Substitutions in a nanobody designed against T-cadherin

The target is T-cadherin, with the sequence: SILATPILIPENQRPPFPRSVGKVIRSEGTEGAKFRLSGKGVDQDPKGIFRINEISGDVSVTRPLDREAIANYELEVEVTDLSGKIIDGPVRLDISVID

The starting nanobody, numbered sequentially along its chain, is: QVQLVESGGGLVQPGGSLRLSCVDSRSITRPHVRNWYRQAPGKERELVAALVLGIRTNYADSVKGRFTISRDNAKNTVYLQMRDLKPEDTAVYYCNLQMPVGEEDGPWGQGTQVTVSS

Modelled complex:
């Protein structure tokens, strides 16, 4: 199973970037498997704002956020095997930008 | 200064209802998330429900449509209303306070046992 606790991020954070903002945990671990993150802010416009370490599950933000532009990101987390087949999830990862 | 107390658990038959309470004696005015987790014997803890910024709700797929998270700010209390309970809902239920990135989360409570059995 996948544990993806909501994340609250202050807008306009200062460097450094990427900056860790949370961690997704899989009870079975990721041996022979990879985390995958998707949604608006990742692989849909605006792209590349959030990333996940495919092994550790560490979630990072790649630039300062602007709450007036986008106040929340509704992302999905999946786990795939090495061939790319989904073996766990999807689970929603809710990220909210605060003042 | 830990003041989180869960209550409202008990023994209930399948199809029954319970309302859990999580009392936090402090009034928190900063942005935060209130979470309910559960942990069954021999299983990992799982997120059941979240109340984000006092307005948005998230639920685990296994409880969606059956459980409702809510808050009474005057009483500093967060509720988990559980309906149509199933044996697989048997667990210790915990609430916690989650703060924004860069701030320290609140502590865990002791939990309240929910047992669903005929």
């Amino acid at each position: 199973s996948i544990l993806a606790t909501p994340i609250l991020i202050p807008e306009n954070q200062r460097p450094p970037f990427p900056r860790s903002v949370g961690k997704v945990i899989r009870s079975e671990g990721t041996e022979g498997a990879k985390f995958r993150l998707s949604g608006k802010g990742v692989d849909q416009d605006p792209k590349g704002i959030f990333r996940i370490n495919e092994i550790s599950g560490d979630v990072s933000v790649t630039r300062p956020l602007d709450r007036e532009a986008i106040a929340n990101y509704e992302l999905e987390v999946e786990v795939t095997d090495l061939s790319g087949k989904i073996i766990d999830g999807p689970v929603r990862l809710d990220i909210s930008v605060i003042d | 200064q830990v003041q989180l107390v869960e209550s409202g658990g008990g023994l209930v038959q399948p199809g029954g209802s319970l309302r859990l309470s999580c009392v936090d004696s402090r009034s928190i005015t900063r942005p935060h998330v209130r979470n309910w987790y559960r942990q069954a014997p021999g299983k990992e803890r799982e997120l059941v429900a979240a109340l984000v910024l006092g307005i948005r709700t998230n639920y685990a797929d296994s409880v969606k449509g059956r459980f409702t998270i809510s808050r009474d700010n005057a009483k500093n209390t967060v509720y988990l209303q559980m309906r149509d309970l199933k044996p697989e809902d048997t667990a210790v239920y915990y609430c916690n306070l989650q703060m924004p990135v860069g701030e320290e989360d609140g502590p865990w409570g002791q939990g309240t046992q929910v047992t669903v059995s005929s």

All structures and effects described here come from computational predictions of the binding interface, not from measurements.

Predicted binding by the R56G mutant trails that of the starting design. In CDR2, R56 forms a salt bridge with target D94, hydrogen bonds to target S96 and packs against target N72. Glycine keeps none of these, and nanobody Y37, E44 and L53 also lose contacts. A long, positive side chain appears to suit this polar, partly acidic patch, and R56 is retained.

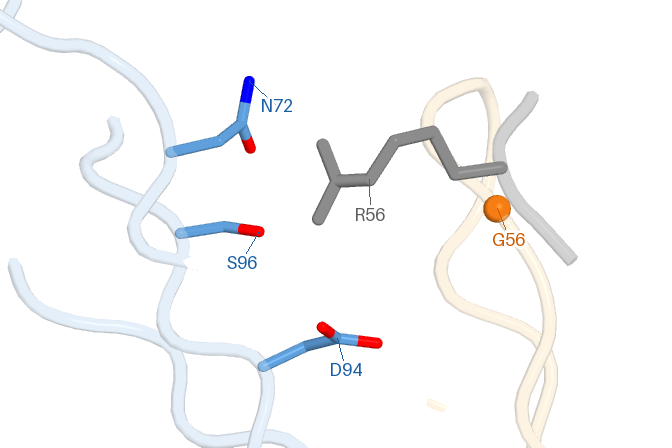
Close-up of R56G near target N72, D94 and S96, with the old side chain in gray, the new one in orange and target residues in blue. Throughout, dashed lines are the polar contacts of just the one model drawn; the text follows the consensus of the predictions, so the two can differ.

Comparing V52T/N58P/P100V with the starting design, the predicted advantage lies with the starting design. In CDR2, T52 preserves the contact with target P6, but P58 cannot reproduce the hydrogen bonds from N58 to target R92 and D94. In CDR3, V100 adds target P10 to the existing contacts with target L8 and I98. Nanobody R56 also loses its bond to target S96. The polar losses may outweigh the extra packing, although no substitution is isolated.

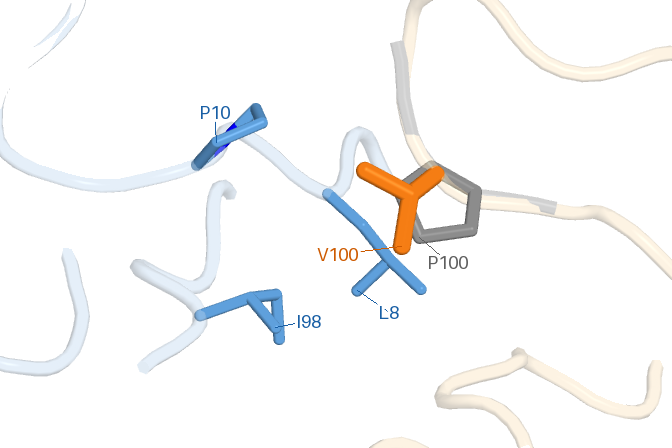
Close-up of P100V with target L8, P10 and I98.

Should the nanobody carry P31E/V33N/R56G, its affinity is expected to fall sharply. The mutant cannot be placed on the target with confidence. In the starting design, CDR1 residue P31 rests on target I98, and its neighbor V33 on target P6 and L8. Charged or polar groups plausibly suit these hydrophobic partners poorly, compounding the cost of removing R56.

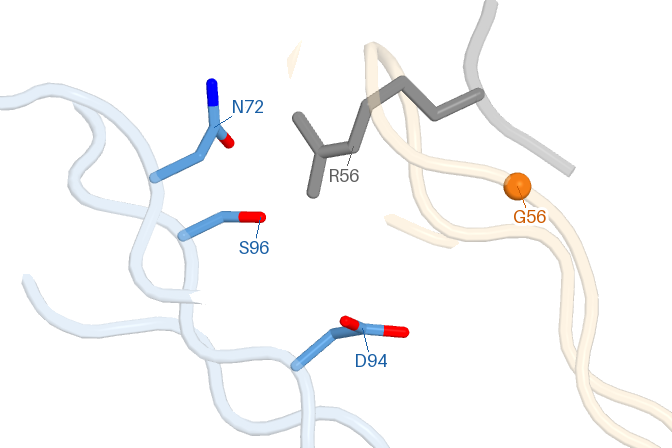
Close-up of R56G with target N72, D94 and S96.

According to the prediction, the A50L/V52N/N58I mutant binds better than the starting design. Within CDR2, A50 only grazes target P6, whereas the larger L50 packs against target T5 and P6. N52 maintains the P6 contact, and I58 trades hydrogen bonds to target R92 and D94 for a light touch on target A4 and P6. The pose shifts, bringing nanobody P100 onto target P10 and R56 against target R92 and D94, while nanobody P31, Y37 and E44 lose contacts. Fuller hydrophobic coverage of the target's N-terminal segment may explain the gain, which belongs to the set as a whole. This becomes the best design so far.

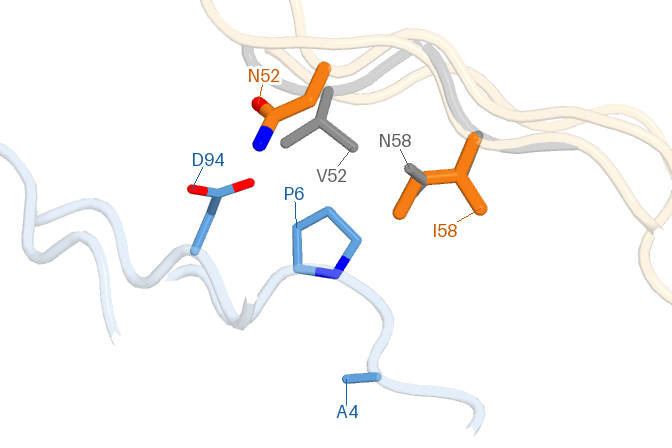
Close-up of N58I and V52N with target A4, P6 and D94, the old binder superimposed on the new pose.

The L53I/G106S substitutions enhance predicted affinity over the best design so far. Neither position 53 in CDR2 nor position 106 in CDR3 contacts the target steadily before or after, but nanobody P31 regains its packing on target I98. An indirect effect on loop shape is possible, as both new residues restrict the backbone more than those they replace. Both are carried forward.

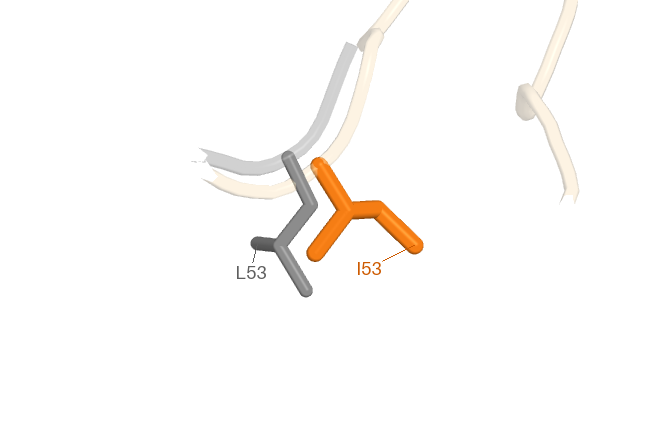
Close-up of L53I, with no target residue near enough to be drawn.

Predicted binding by the I55T mutant surpasses that of the best design so far. In CDR2, I55 lies against target D94, while T55 has no persistent contact. Nanobody I53 now packs on target L8, and framework residue L47 on target L3. Withdrawing a hydrophobic group from a carboxylate may let better-matched surfaces meet. T55 is carried forward.

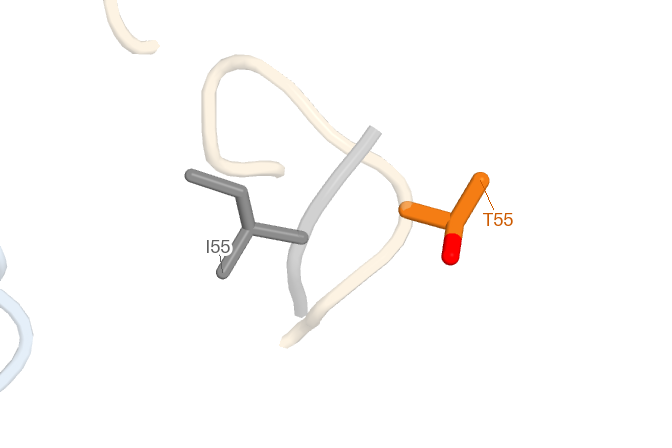
Close-up of I55T, the old binder superimposed on the new pose, with no target residue near enough to be drawn.

Between L50P/I53V and the best design so far, the prediction strongly favors the latter. P50 keeps target P6 but gives up T5, and the shorter V53 no longer reaches target L8. The pose shifts, and CDR2 gains contacts with target N72, R92 and S96. However, nanobody L47 leaves target L3, N52 leaves target P6, and CDR1 residue R30 loses its hydrogen bond to the backbone of target D99. The new contacts seem a poor exchange, and proline may also distort the nanobody's strand.

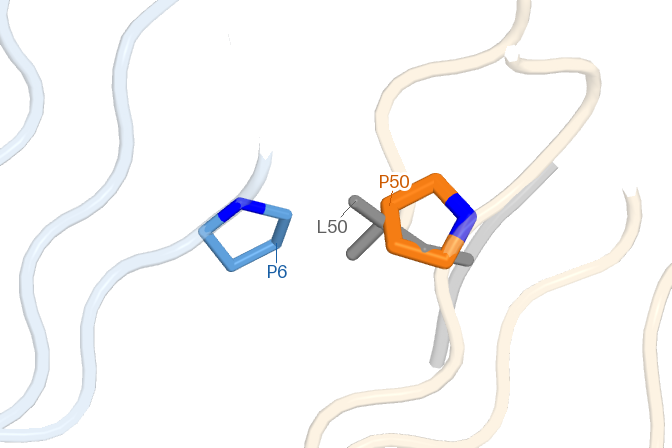
Close-up of L50P with target P6, the old binder superimposed on the new pose.

With I58L/M99G, affinity is expected to drop below that of the best design so far. I58 brushes target A4, T5 and P6, whereas L58 brushes target L3 and A4. In CDR3, M99 has no steady contact and G99 only skims target L8. Nanobody L47 loses target L3. These small changes do not clearly explain the result, though glycine could loosen CDR3.

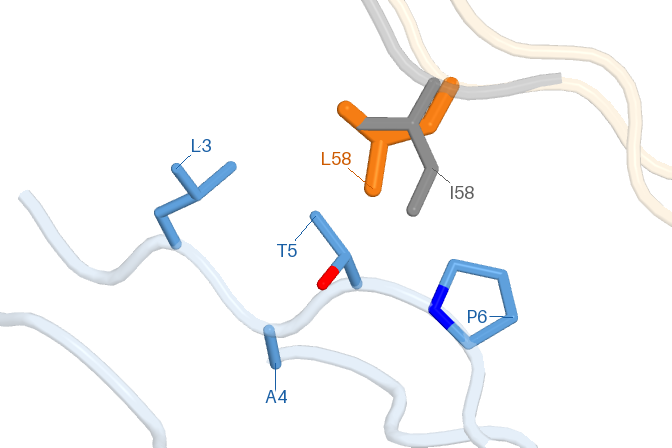
Close-up of I58L with target L3, A4, T5 and P6.

The prediction has the P31N mutant binding far worse than the best design so far. Asparagine loses the packing of proline on target I98, and the contacts of nanobody R30 with target D99 and of L47 with target L3 also disappear. Since this substitution stands alone, it singles out position 31 as important. The proline ring probably both covers a hydrophobic side chain and holds CDR1 in shape.

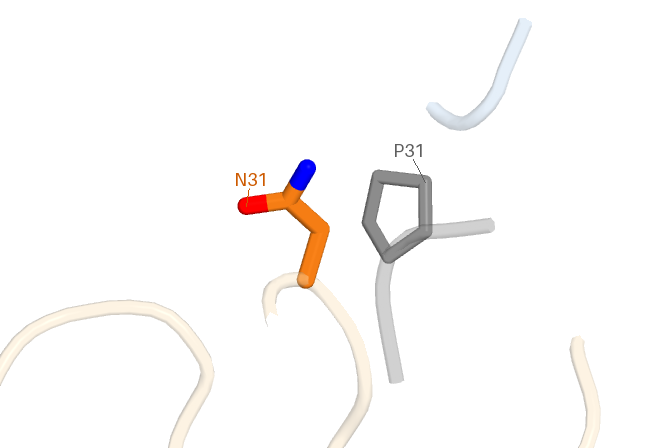
Close-up of P31N, the old binder superimposed on the new pose, with no target residue near enough to be drawn.

The P31N/V33L/N52K substitutions greatly reduce predicted affinity relative to the best design so far. No reliable pose emerges, so new contacts cannot be assigned. V33 and N52 previously met target P6, where a larger leucine or a long, charged lysine might fit badly. However, P31N is very costly by itself, so the effect of the other substitutions is unknown.

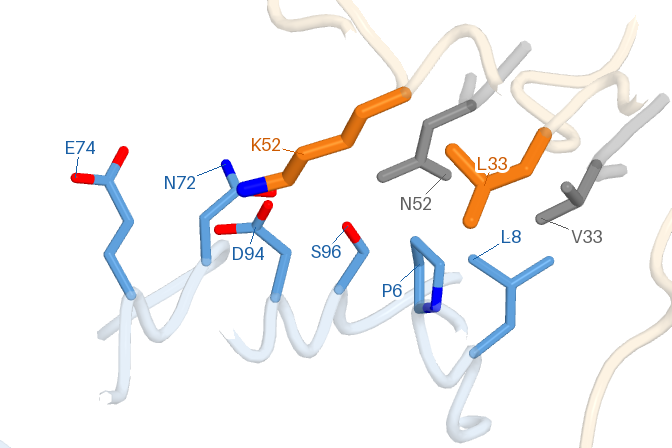
Close-up of N52K and V33L with target P6, L8, N72, E74, D94 and S96.

Modelled binding by the R30W/N52L/V101I mutant falls far behind that of the best design so far. Again the placement is uncertain. The substitutions affect the R30 bond to target D99, the N52 contact with target P6, and CDR3 residue V101, which packs on target V21 and forms a backbone-to-backbone hydrogen bond with target L8. Added bulk at any of these sites could be responsible.

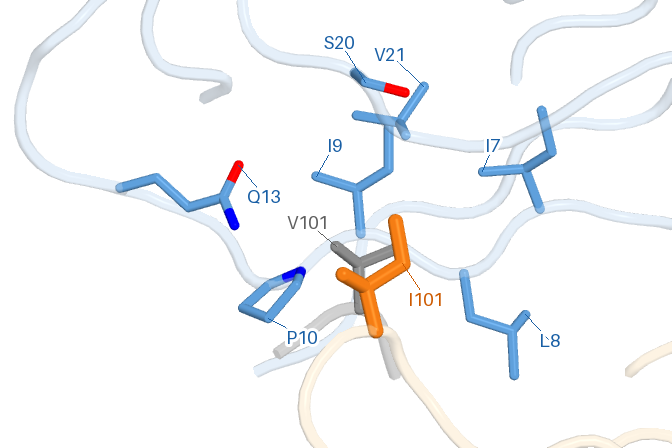
Close-up of V101I with target I7, L8, I9, P10, Q13, S20 and V21.

Set against N52F, the best design so far holds the predicted advantage. Phenylalanine keeps target P6 and extends to target L8 and D94, but nanobody I53 loses its own contact with L8. The ring may crowd its neighbor and put a nonpolar surface against a charge, so a wider reach need not mean a better fit.

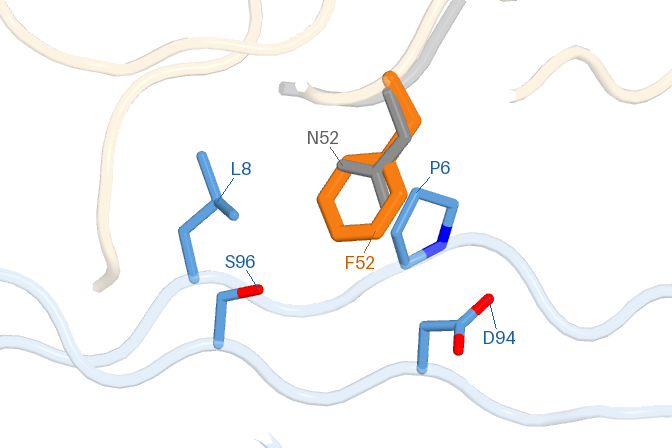
Close-up of N52F with target P6, L8, D94 and S96.

If the best design so far takes on R30Y/V101I, its affinity is predicted to fall steeply. Y30 loses the hydrogen bond that arginine donates to the backbone of target D99, while I101 keeps the bond to target L8 and the packing on target V21. The contacts point toward position 30, but both aromatic replacements there are accompanied by V101I, so a cost from isoleucine cannot be excluded.

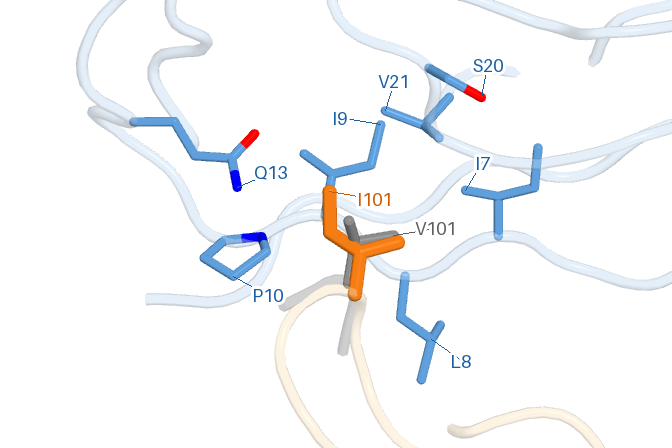
Close-up of V101I with target I7, L8, I9, P10, Q13, S20 and V21.

According to the prediction, the P100A mutant binds worse than the best design so far. Alanine contacts the same target residues, L8, P10 and I98, yet nanobody R30 loses its bond to target D99. Proline may contribute rigidity and a closer fit that the smaller, more flexible alanine lacks.

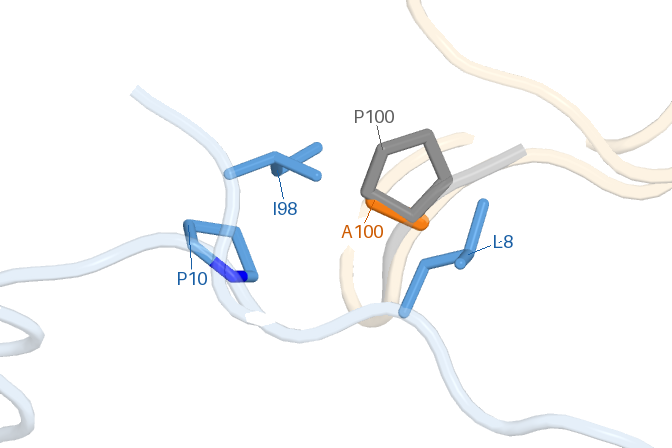
Close-up of P100A with target L8, P10 and I98.

The N52S substitution is roughly neutral for predicted affinity. Serine packs on target P6 as asparagine does, although nanobody V33 loses its contact there. The amide therefore seems dispensable, and compact size may matter more. The best design so far keeps N52.

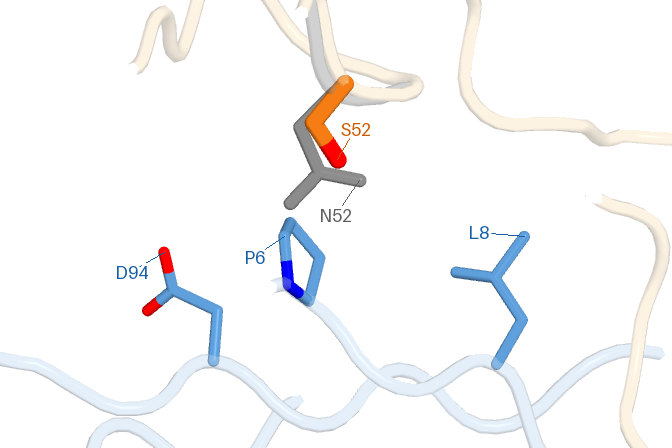
Close-up of N52S with target P6, L8 and D94.

Predicted binding by the L50A/I53L/V101A mutant lags far behind that of the best design so far. Positions 50 and 53 revert to their starting residues, leaving A50 in faint contact with target T5 and L53 detached from target L8. A101 retains the contacts with target L8 and V21, and nanobody I58 settles onto target P6. Thinner hydrophobic packing is a likely cause, though the individual shares are unresolved.

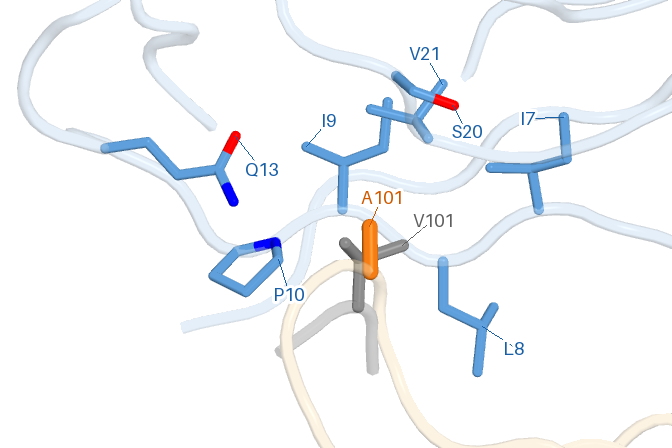
Close-up of V101A with target I7, L8, I9, P10, Q13, S20 and V21.

The best design overall carries A50L/V52N/L53I/I55T/N58I/G106S. It has a confidently modelled interface and is predicted to bind far better than the starting nanobody. Its sequence is: QVQLVESGGGLVQPGGSLRLSCVDSRSITRPHVRNWYRQAPGKERELVALLNIGTRTIYADSVKGRFTISRDNAKNTVYLQMRDLKPEDTAVYYCNLQMPVGEEDSPWGQGTQVTVSS

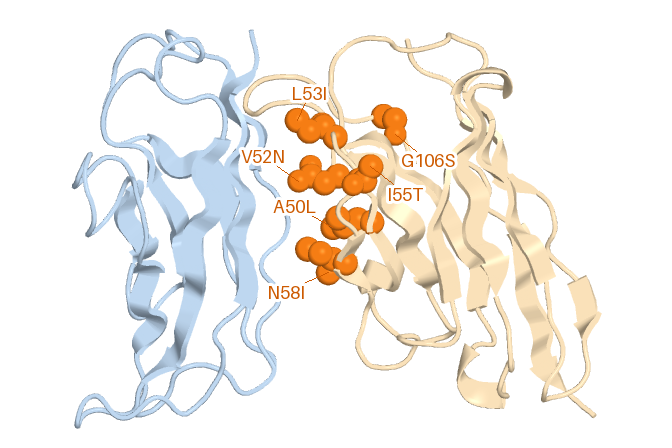
The final complex, with the target in pale blue, the nanobody in pale orange and side chains that differ from the start as orange spheres.

The predictions favor a binder that covers target L3, T5, P6, L8, P10 and I98 with aliphatic side chains, supplied here by nanobody P31, V33, L47, L50, I53 and P100. The prolines at 31 and 100 are each supported by a single substitution. Hydrogen bonds to the target backbone accompany this packing, from nanobody R30 to D99, Q98 to P6 and V101 to L8, with V101 also resting on target V21. Position 56 favors arginine, which pairs with target D94 despite the nearby positive charge of target R92. Position 52 accepts compact asparagine or serine, and position 55 favors polar threonine over isoleucine. The predictions argue against a polar residue at 31, an aromatic ring at 52, alanine at 100 and glycine at 56. Less certainly, because the evidence comes from combined substitutions, they also disfavor shortening L50 or placing an aromatic residue at 30.